User: The target is the DEP domain of rat Regulator of G-protein signaling 9: PETGVRMQNQRVLVTSVPHAMTGGDVLQWIIQRLWISNLEAQNLGNFIVKYGYIYPLQDPKNLVLKPDSSLYRFQT

The starting antibody Fv, numbered sequentially along each chain, is: VH: EVQLVQSGAEVKKPGASVKVSCKASGYTSTGSIMHWVRQAPGQGLEWIGYIFLEDGRTTYRRKFQGRVTMTADTSTSTVYMELSSLRSEDTAVYYCAREDFLSFTGAFDYWGQGTLVTVSS VL: DVQVTQSPSSLSASVGDRVTITCRSSQSLLGSNGNNYVSWYLHKPGKAPQLLIYEASNRASGVPDRFSGSGSGTDFTLTISSLQPEDFATYYCQQDLSSPYTFGQGTKVEIK

The two are predicted to dock like this:
């Protein structure tokens, strides 16, 4: 049925984007790795996006780290 | 290419301090974490702590808290680890090891050659 | 603190042998992003340690195909499919999820 196909397509699409993390996952990594506050981590995340170390896939003109399921791709 | 070159071997007496340097080339300090790890004779690898080179933030393993200080000199691309109140148990080879924070892997991808610190009375 | 334990502590093997080393963690190393924060290192006396595997299963640059990593959660394995003369060394797993970033006690792979 329709729901199962849409869910599978979403998972396949997400899993087929190499070197991508959600904004929430990036934020949590920063907090856990550096042991800093949510605010400090948000500020650092915004700088990381602004200076092009990762970039937003779904809203590429808005250069901030959104702490949600928005996807970001690493530069290699 | 990334290269980490450490200072030479040191012989110290109990109660003294030692400061080991780690000079980096081939990378920017932005987004790098420098870890320090030691290996005492006949023992495995022991993590000591790190310094985040972007802002100088440090985290030390609890057993070293109060005895270790890590600093960085960005003008010379050199990181330092100072260990005070040395005891014979601090005899070890000390390594610096780089983590590329922006890779989000957590792995230590480049290591210095090691610095033997011998503490003997 | 997260404890990681390797098995065996040492083993004897011949060139061409398949070698398997296990690493068990006291806590899950699976991050919220689905990555397992386990690294494997090769260490020879007098040399710097060398990164072999990151995120449990990814080979570091320049590491030969005979090295592979697997596992998830608390149980991880390093496999050397056909041991070469340069592979006689001590191997360490490391959890790199949370401070302190602890190493296993090491596995020494020796010539039989």

All structures and binding outcomes here are computed from models, not measured.

What do VH F52N and F101L do?

Advisor: They are predicted to be harmful. In the parent, VH Phe52 lies against target Leu34, and VH Phe101 against target Trp29, Ile30, Arg33 and Leu34. Smaller side chains probably cover this largely hydrophobic patch poorly, though the design has no reliable pose to show it.

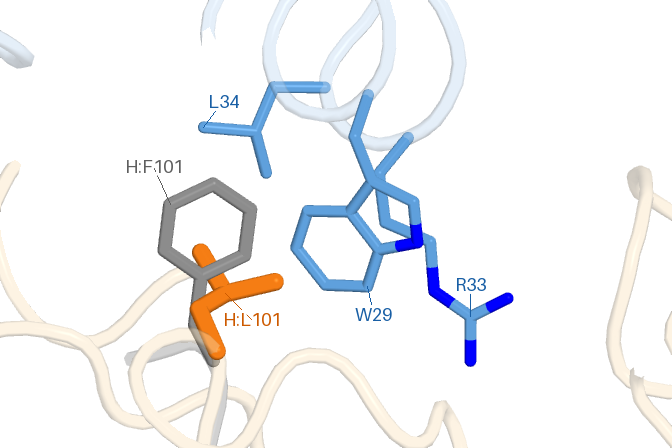
VH F101L near target Trp29, Arg33 and Leu34, with the parent overlaid on the new pose (old side chain gray, new orange, target blue). Dashes in these pictures mark polar contacts in a single prediction; the discussion ignores those that don't recur across predictions.

User: What about VH T30L, Y50I and R57V with VL Y37I?

Advisor: This set is also predicted to be harmful. The parent's VH Thr30 meets target Tyr53, VH Tyr50 hydrogen-bonds to the target's Arg33 backbone, VH Arg57 pairs with target Glu40, and VL Tyr37 rests on target Trp29. Aliphatic side chains cannot make those polar bonds, but their actual placement is uncertain.

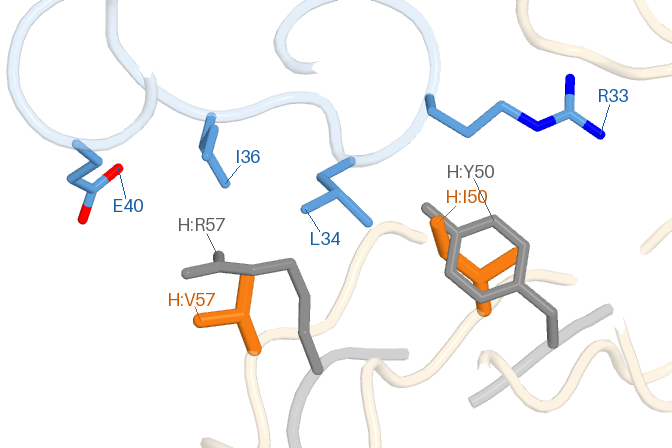
VH Y50I and R57V with target Arg33, Leu34, Ile36 and Glu40.

User: And VH F52D with E99D?

Advisor: The predicted effect is harmful. VH Glu99 forms a salt bridge with target Arg33, which aspartate may be too short to reach, while VH Asp52 puts charge where a ring met target Leu34. Without a dependable pose, both explanations are tentative.

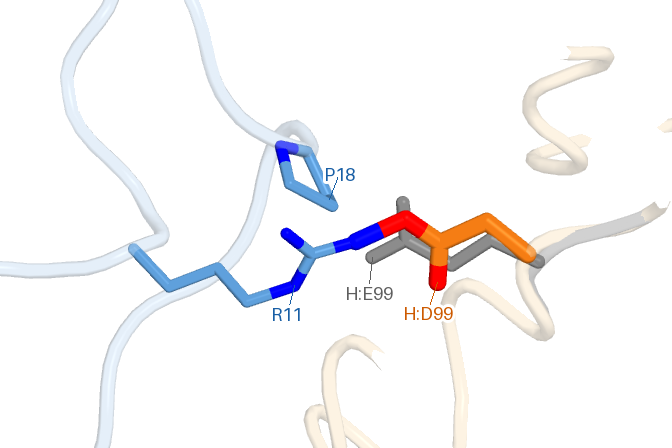
VH E99D with target Arg11 and Pro18, the parent overlaid on the new pose.

User: How do VH R57Y and VL D96Q fare?

Advisor: They are predicted to be harmful. In the parent, VH Arg57 touches target Leu34 and Ile36 besides pairing with Glu40, and VL Asp96 hydrogen-bonds through its backbone to target Arg33. The new contacts are unresolved, leaving the cause open.

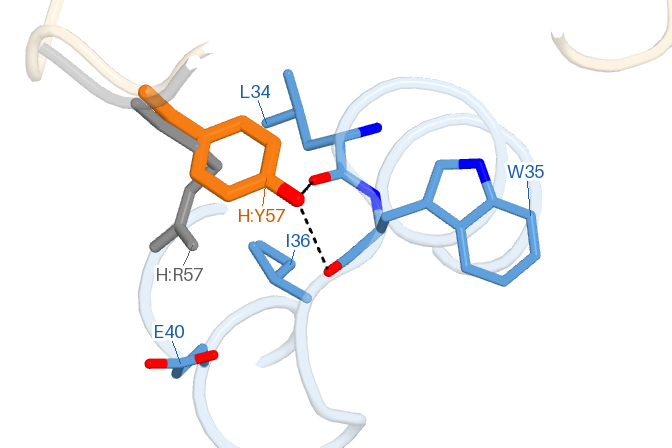
VH R57Y with target Leu34, Trp35, Ile36 and Glu40.

User: What about VH R57M, L102Y and F104M with VL Y101D?

Advisor: These are predicted to be harmless but bring no gain, so the parent stays. VH Met57 keeps target Ile36 without the salt bridge, and VH Tyr102 covers target Ile48 and Tyr53 as leucine did. VH Met104 retains target Trp29 and Phe74, trading Met21 and Val26 for Thr3. In the shifted pose, VL Asp101 replaces packing against target Arg33 with a salt bridge, perhaps offsetting the losses.

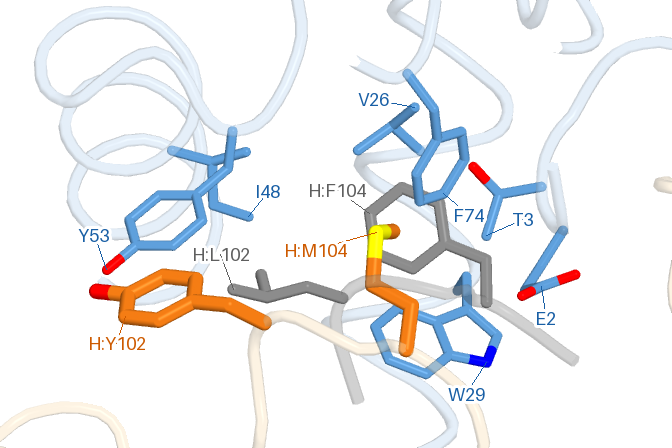
VH F104M and L102Y with target Thr3, Trp29, Ile48, Tyr53 and Phe74.

User: And VH F52N, E99D and T105S with VL S99R?

Advisor: The combination is predicted to be harmful. In the parent, VH Thr105 only grazes target Trp29 and VL Ser99 has no stable contact. Disturbing the VH contacts with target Leu34 and Arg33 is a plausible cause, but no clear pose emerges.

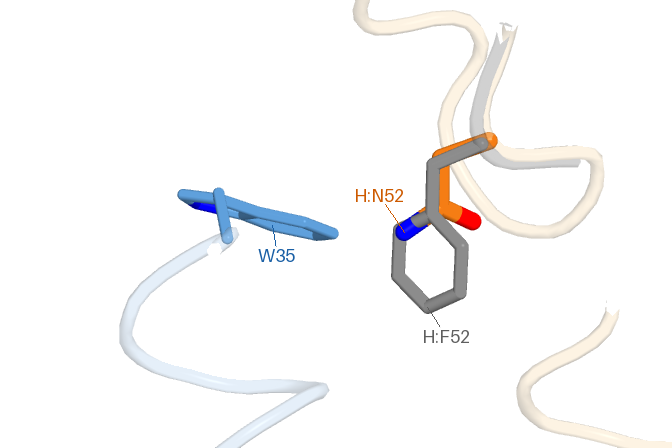
VH F52N with target Trp35, the parent overlaid on the new pose.

User: What do VH I33Q, F104N and F108G with VL Y37W do?

Advisor: They are predicted to be harmful. The parent's VH Phe104 nestles among target Met21, Val26, Trp29 and Phe74, a setting that probably suits asparagine badly. VL Tyr37 also meets target Trp29, whereas VH Ile33 and Phe108 only brush the target. The new arrangement is uncertain.

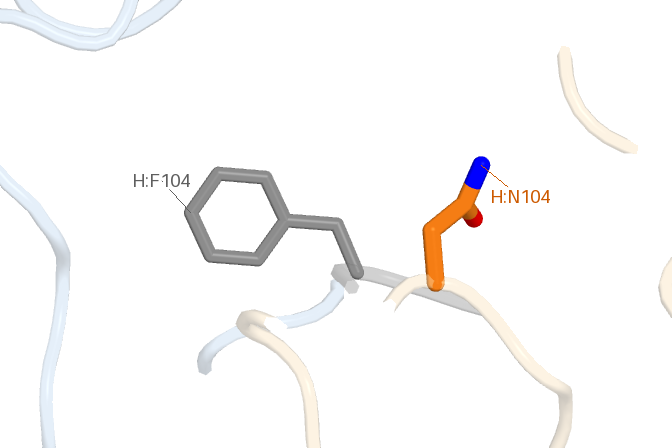
VH F104N, with the parent overlaid on the new pose and no target residue near enough to draw.

User: What about VH E54F with VL G31R?

Advisor: This pair is predicted to be helpful, and the design becomes the parent. Neither old residue makes a lasting contact. Now VH Phe54 reaches target Leu44 and VL Arg31 lies along target Trp29. The added packing seems to outweigh VL Asn33 slipping away from target Met21 and Asp25 as the pose moves.

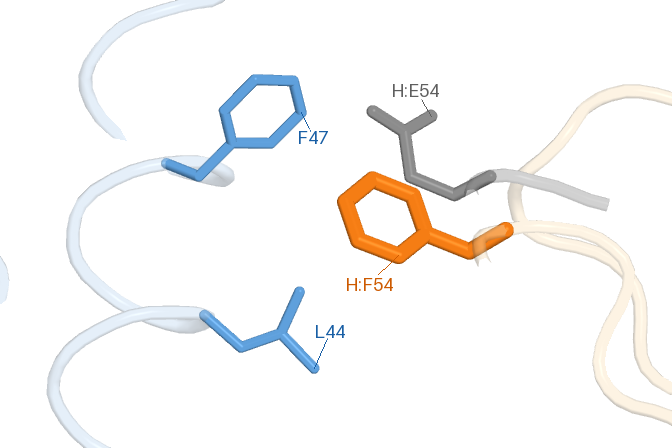
VH E54F with target Leu44 and Phe47.

User: And VH H35D with VL Y37V?

Advisor: Their predicted effect is harmful. VL Val37 hardly reaches target Trp29, which tyrosine covered, and VH Asp35 loses histidine's faint contact with target Arg33. The binder also shifts, breaking the hydrogen bonds from VH Tyr50 and Gly106 to that arginine.

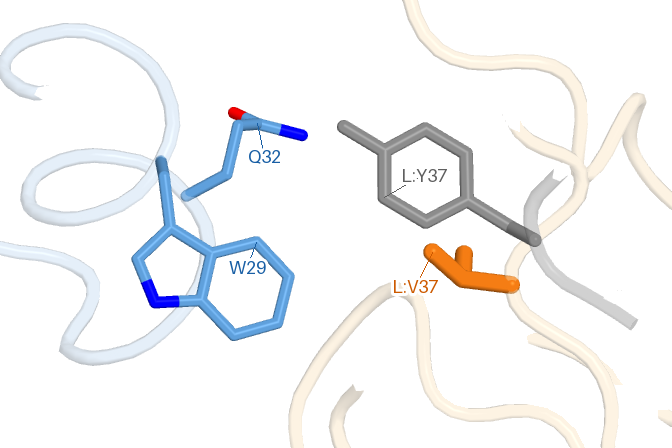
VL Y37V with target Trp29 and Gln32.

User: How do VH Y50Q, F101W and L102W with VL N33Y fare?

Advisor: They are predicted to be very harmful. VH Gln50 keeps the bond to target Arg33, VH Trp102 keeps target Ile48 and Tyr53, and VL Tyr33 gains packing on target Arg6, Thr22 and Asp25. VH Trp101 gains target Ile48 but loses Arg33 and Leu34. Two bulky tryptophans may force the accompanying shift, but the contacts do not explain so large a drop.

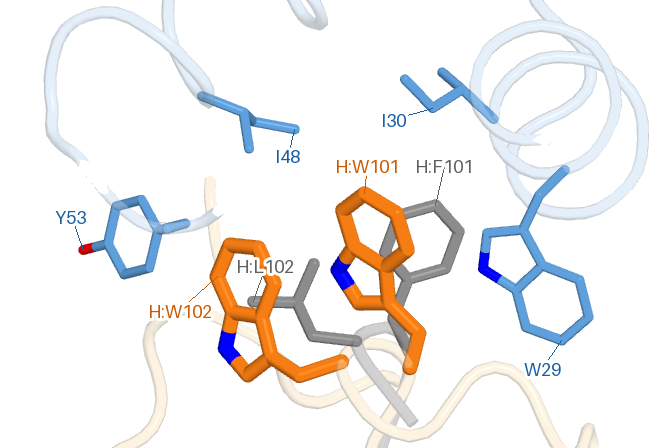
VH F101W and L102W with target Trp29, Ile30, Ile48 and Tyr53, the parent overlaid on the new pose.

User: What about VH R57Y with VL R31H?

Advisor: This too is predicted to be very harmful. In the parent, VH Arg57 leans on target Leu34 and VL Arg31 on target Trp29. Rings may fit less easily than these flexible chains, although the design cannot be placed reliably.

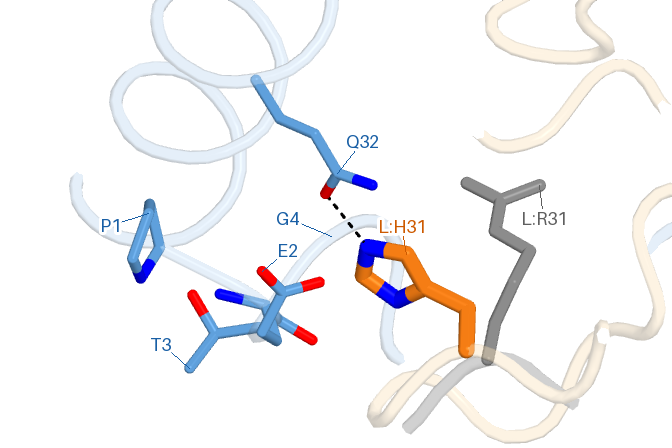
VL R31H with target Pro1 to Gly4 and Gln32, the parent overlaid on the new pose.

User: And VH F54V with VL R31S?

Advisor: They are predicted to be harmless, and the parent is kept. VH Val54 touches target Phe47 and Tyr53 instead of Leu44, while VL Ser31 exchanges packing on target Trp29 for a hydrogen bond to Gln32. The trades appear to balance.

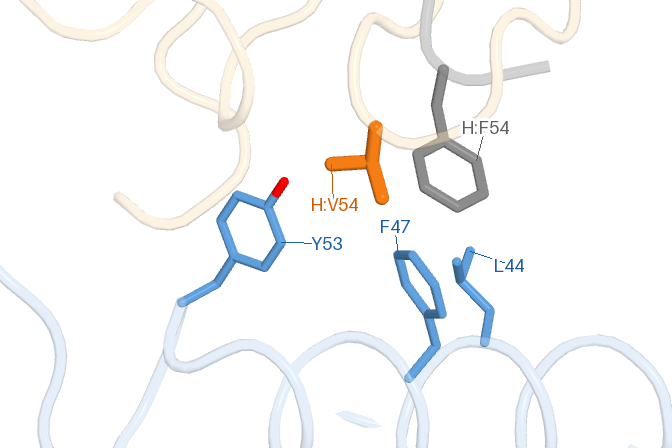
VH F54V with target Leu44, Phe47 and Tyr53.

User: What do VH T30I and F54L do?

Advisor: The predicted effect is neutral, so neither is carried forward. VH Ile30 skims target Tyr53 just as threonine does. VH Leu54 loosens the contact with target Leu44, but VH Phe101 picks that residue up and VH Arg57 pairs with target Glu40, possibly compensating.

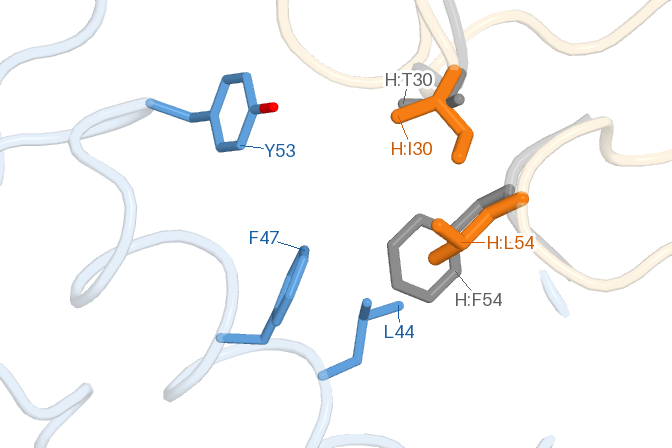
VH F54L and T30I with target Leu44, Phe47 and Tyr53.

User: What about VH G31F with VL P100L?

Advisor: These are predicted to be helpful, giving a new parent. Where glycine offered no contact, VH Phe31 covers the target's hydrophobic Phe47, Ile48 and Tyr53. The pose adjusts, and VL Tyr101 gains a hydrogen bond to target Arg33. VL Leu100, like the proline, makes no stable contact, so the ring is the likelier contributor, though an effect on loop shape is possible.

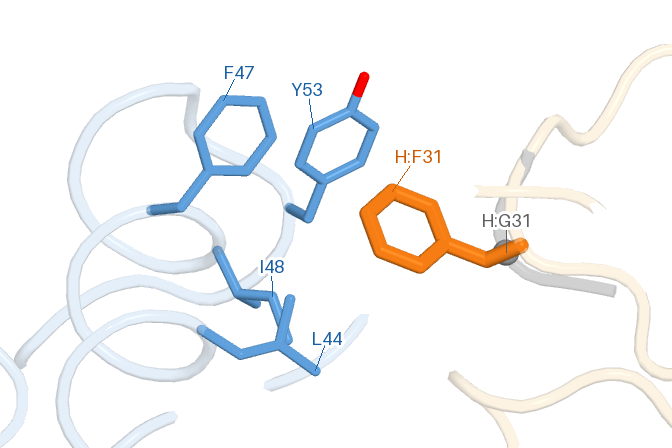
VH G31F with target Leu44, Phe47, Ile48 and Tyr53.

User: And VH F31N and F101L with VL R31S and S99R?

Advisor: The set is predicted to be harmful. VH Asn31 largely gives up the patch around target Ile48, and VH Leu101 keeps target Trp29 and Arg33 but loses Ile30, Leu34 and Leu44. VL Ser31 bonds to target Gln32 and VL Arg99 meets target Trp35, apparently too little to repay the lost packing.

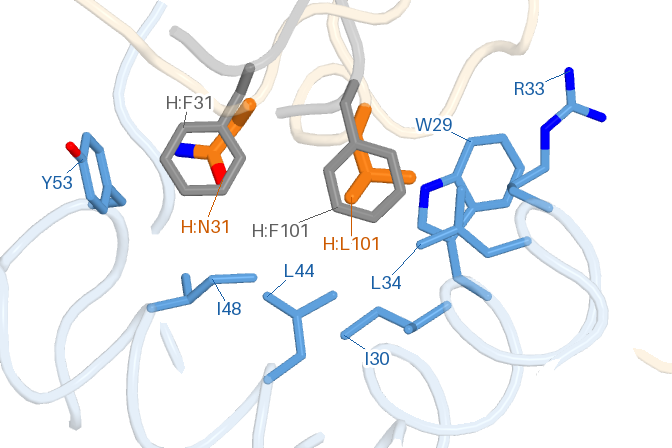
VH F101L and F31N with target Trp29, Ile30, Arg33, Leu34, Leu44, Ile48 and Tyr53.

User: How do VH F54V and VL S99R fare?

Advisor: They are predicted to be harmful. VH Phe54 now covers target Leu44 and Phe47, whereas valine merely grazes Leu44. VL Arg99 presses on target Trp35, which serine only brushed. This valine was tolerated in an earlier design, so either the ring matters more in this parent or the arginine is costly.

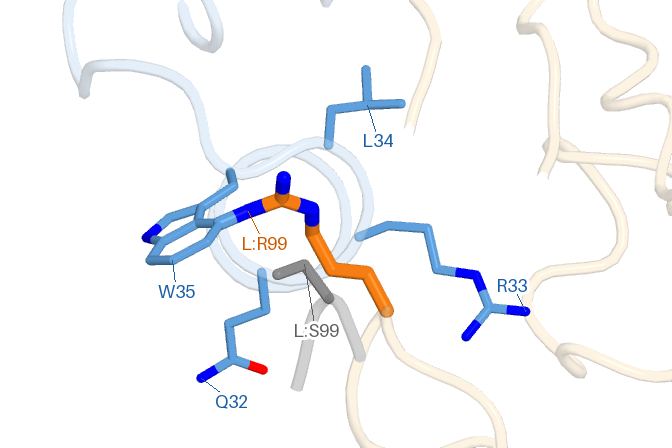
VL S99R with target Gln32, Arg33, Leu34 and Trp35.

User: What about VH I33L with VL D96T, S98Q and S99A?

Advisor: This design is predicted to be helpful and becomes the parent. Three VL positions with little or no contact now engage: VL Thr96 bonds through its backbone to target Arg33, VL Gln98 rests on target Gln32, and VL Ala99 meets target Trp35 and bonds backbone to backbone with Gln32. VH Leu33 stays peripheral. VH Gly106 loses its bond to target Arg33, but VL Leu97 gains one, suggesting that a better-seated VL loop is responsible.

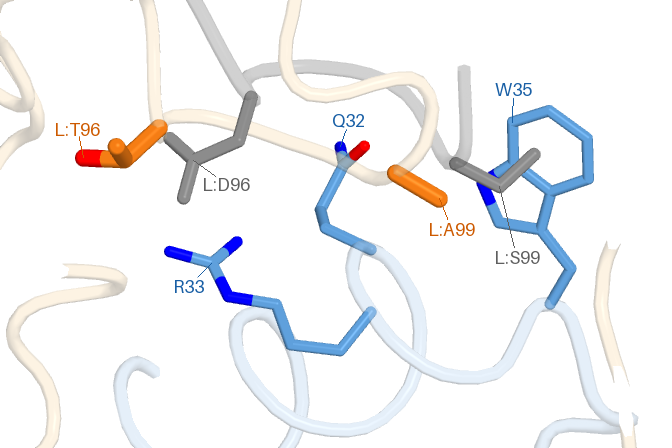
VL S99A and D96T with target Gln32, Arg33 and Trp35.

User: And VH F31N with VL L97Y?

Advisor: The pair is predicted to be harmful. VL Tyr97 preserves the backbone bond to target Arg33, but VH Asn31 abandons target Phe47, Ile48 and Tyr53. VL Arg31 also leaves target Gln28 and approaches Arg33, so charge repulsion may add to the lost packing.

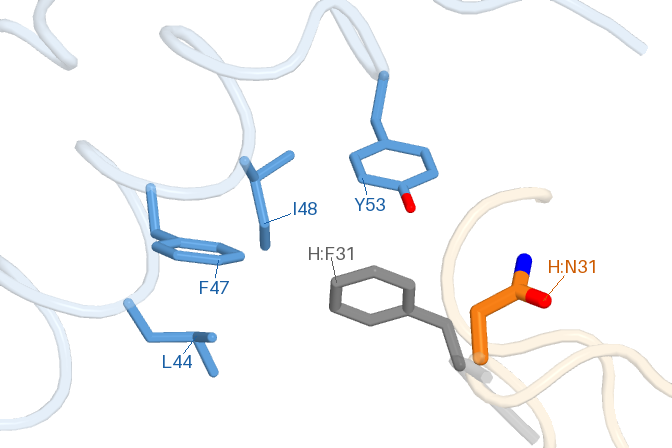
VH F31N with target Leu44, Phe47, Ile48 and Tyr53.

User: Which design is best overall?

Advisor: The current parent, with VH G31F, I33L and E54F and VL G31R, D96T, S98Q, S99A and P100L. It is predicted to be far better than the start and has a confidently modelled interface: VH: EVQLVQSGAEVKKPGASVKVSCKASGYTSTFSLMHWVRQAPGQGLEWIGYIFLFDGRTTYRRKFQGRVTMTADTSTSTVYMELSSLRSEDTAVYYCAREDFLSFTGAFDYWGQGTLVTVSS VL: DVQVTQSPSSLSASVGDRVTITCRSSQSLLRSNGNNYVSWYLHKPGKAPQLLIYEASNRASGVPDRFSGSGSGTDFTLTISSLQPEDFATYYCQQTLQALYTFGQGTKVEIK

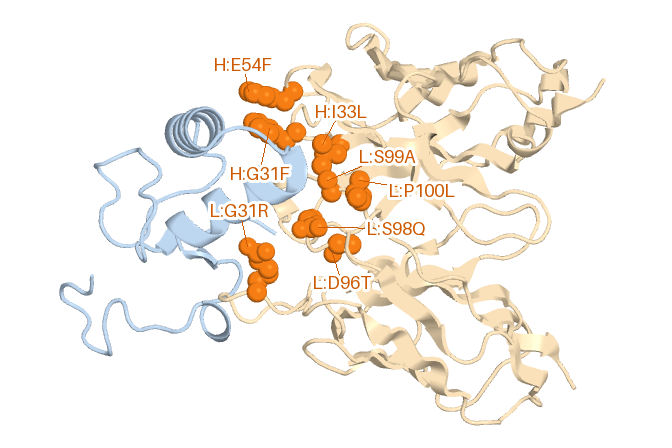
The final complex, target pale blue and binder pale orange, with substituted side chains as orange spheres.

User: What does this target want from a binder?

Advisor: The predictions favor hydrophobic cover on two patches. VH Phe101, Phe104 and Phe52 and VL Tyr37 cover the region around target Trp29 and Leu34, while VH Phe31, Phe54 and Leu102 cover target Leu44, Phe47, Ile48 and Tyr53. They also favor polar partners for target Arg33, namely VH Glu99 and the backbone of VL Thr96 and Leu97, with a small VL Ala99 beside target Gln32 and Trp35.

They disfavor small polar residues at VH 31, 52 and 104, leucine or tryptophan at VH 101, tyrosine at VH 57, arginine at VL 99, and replacing VL Tyr37. Because every design combines substitutions, each of these preferences is an inference.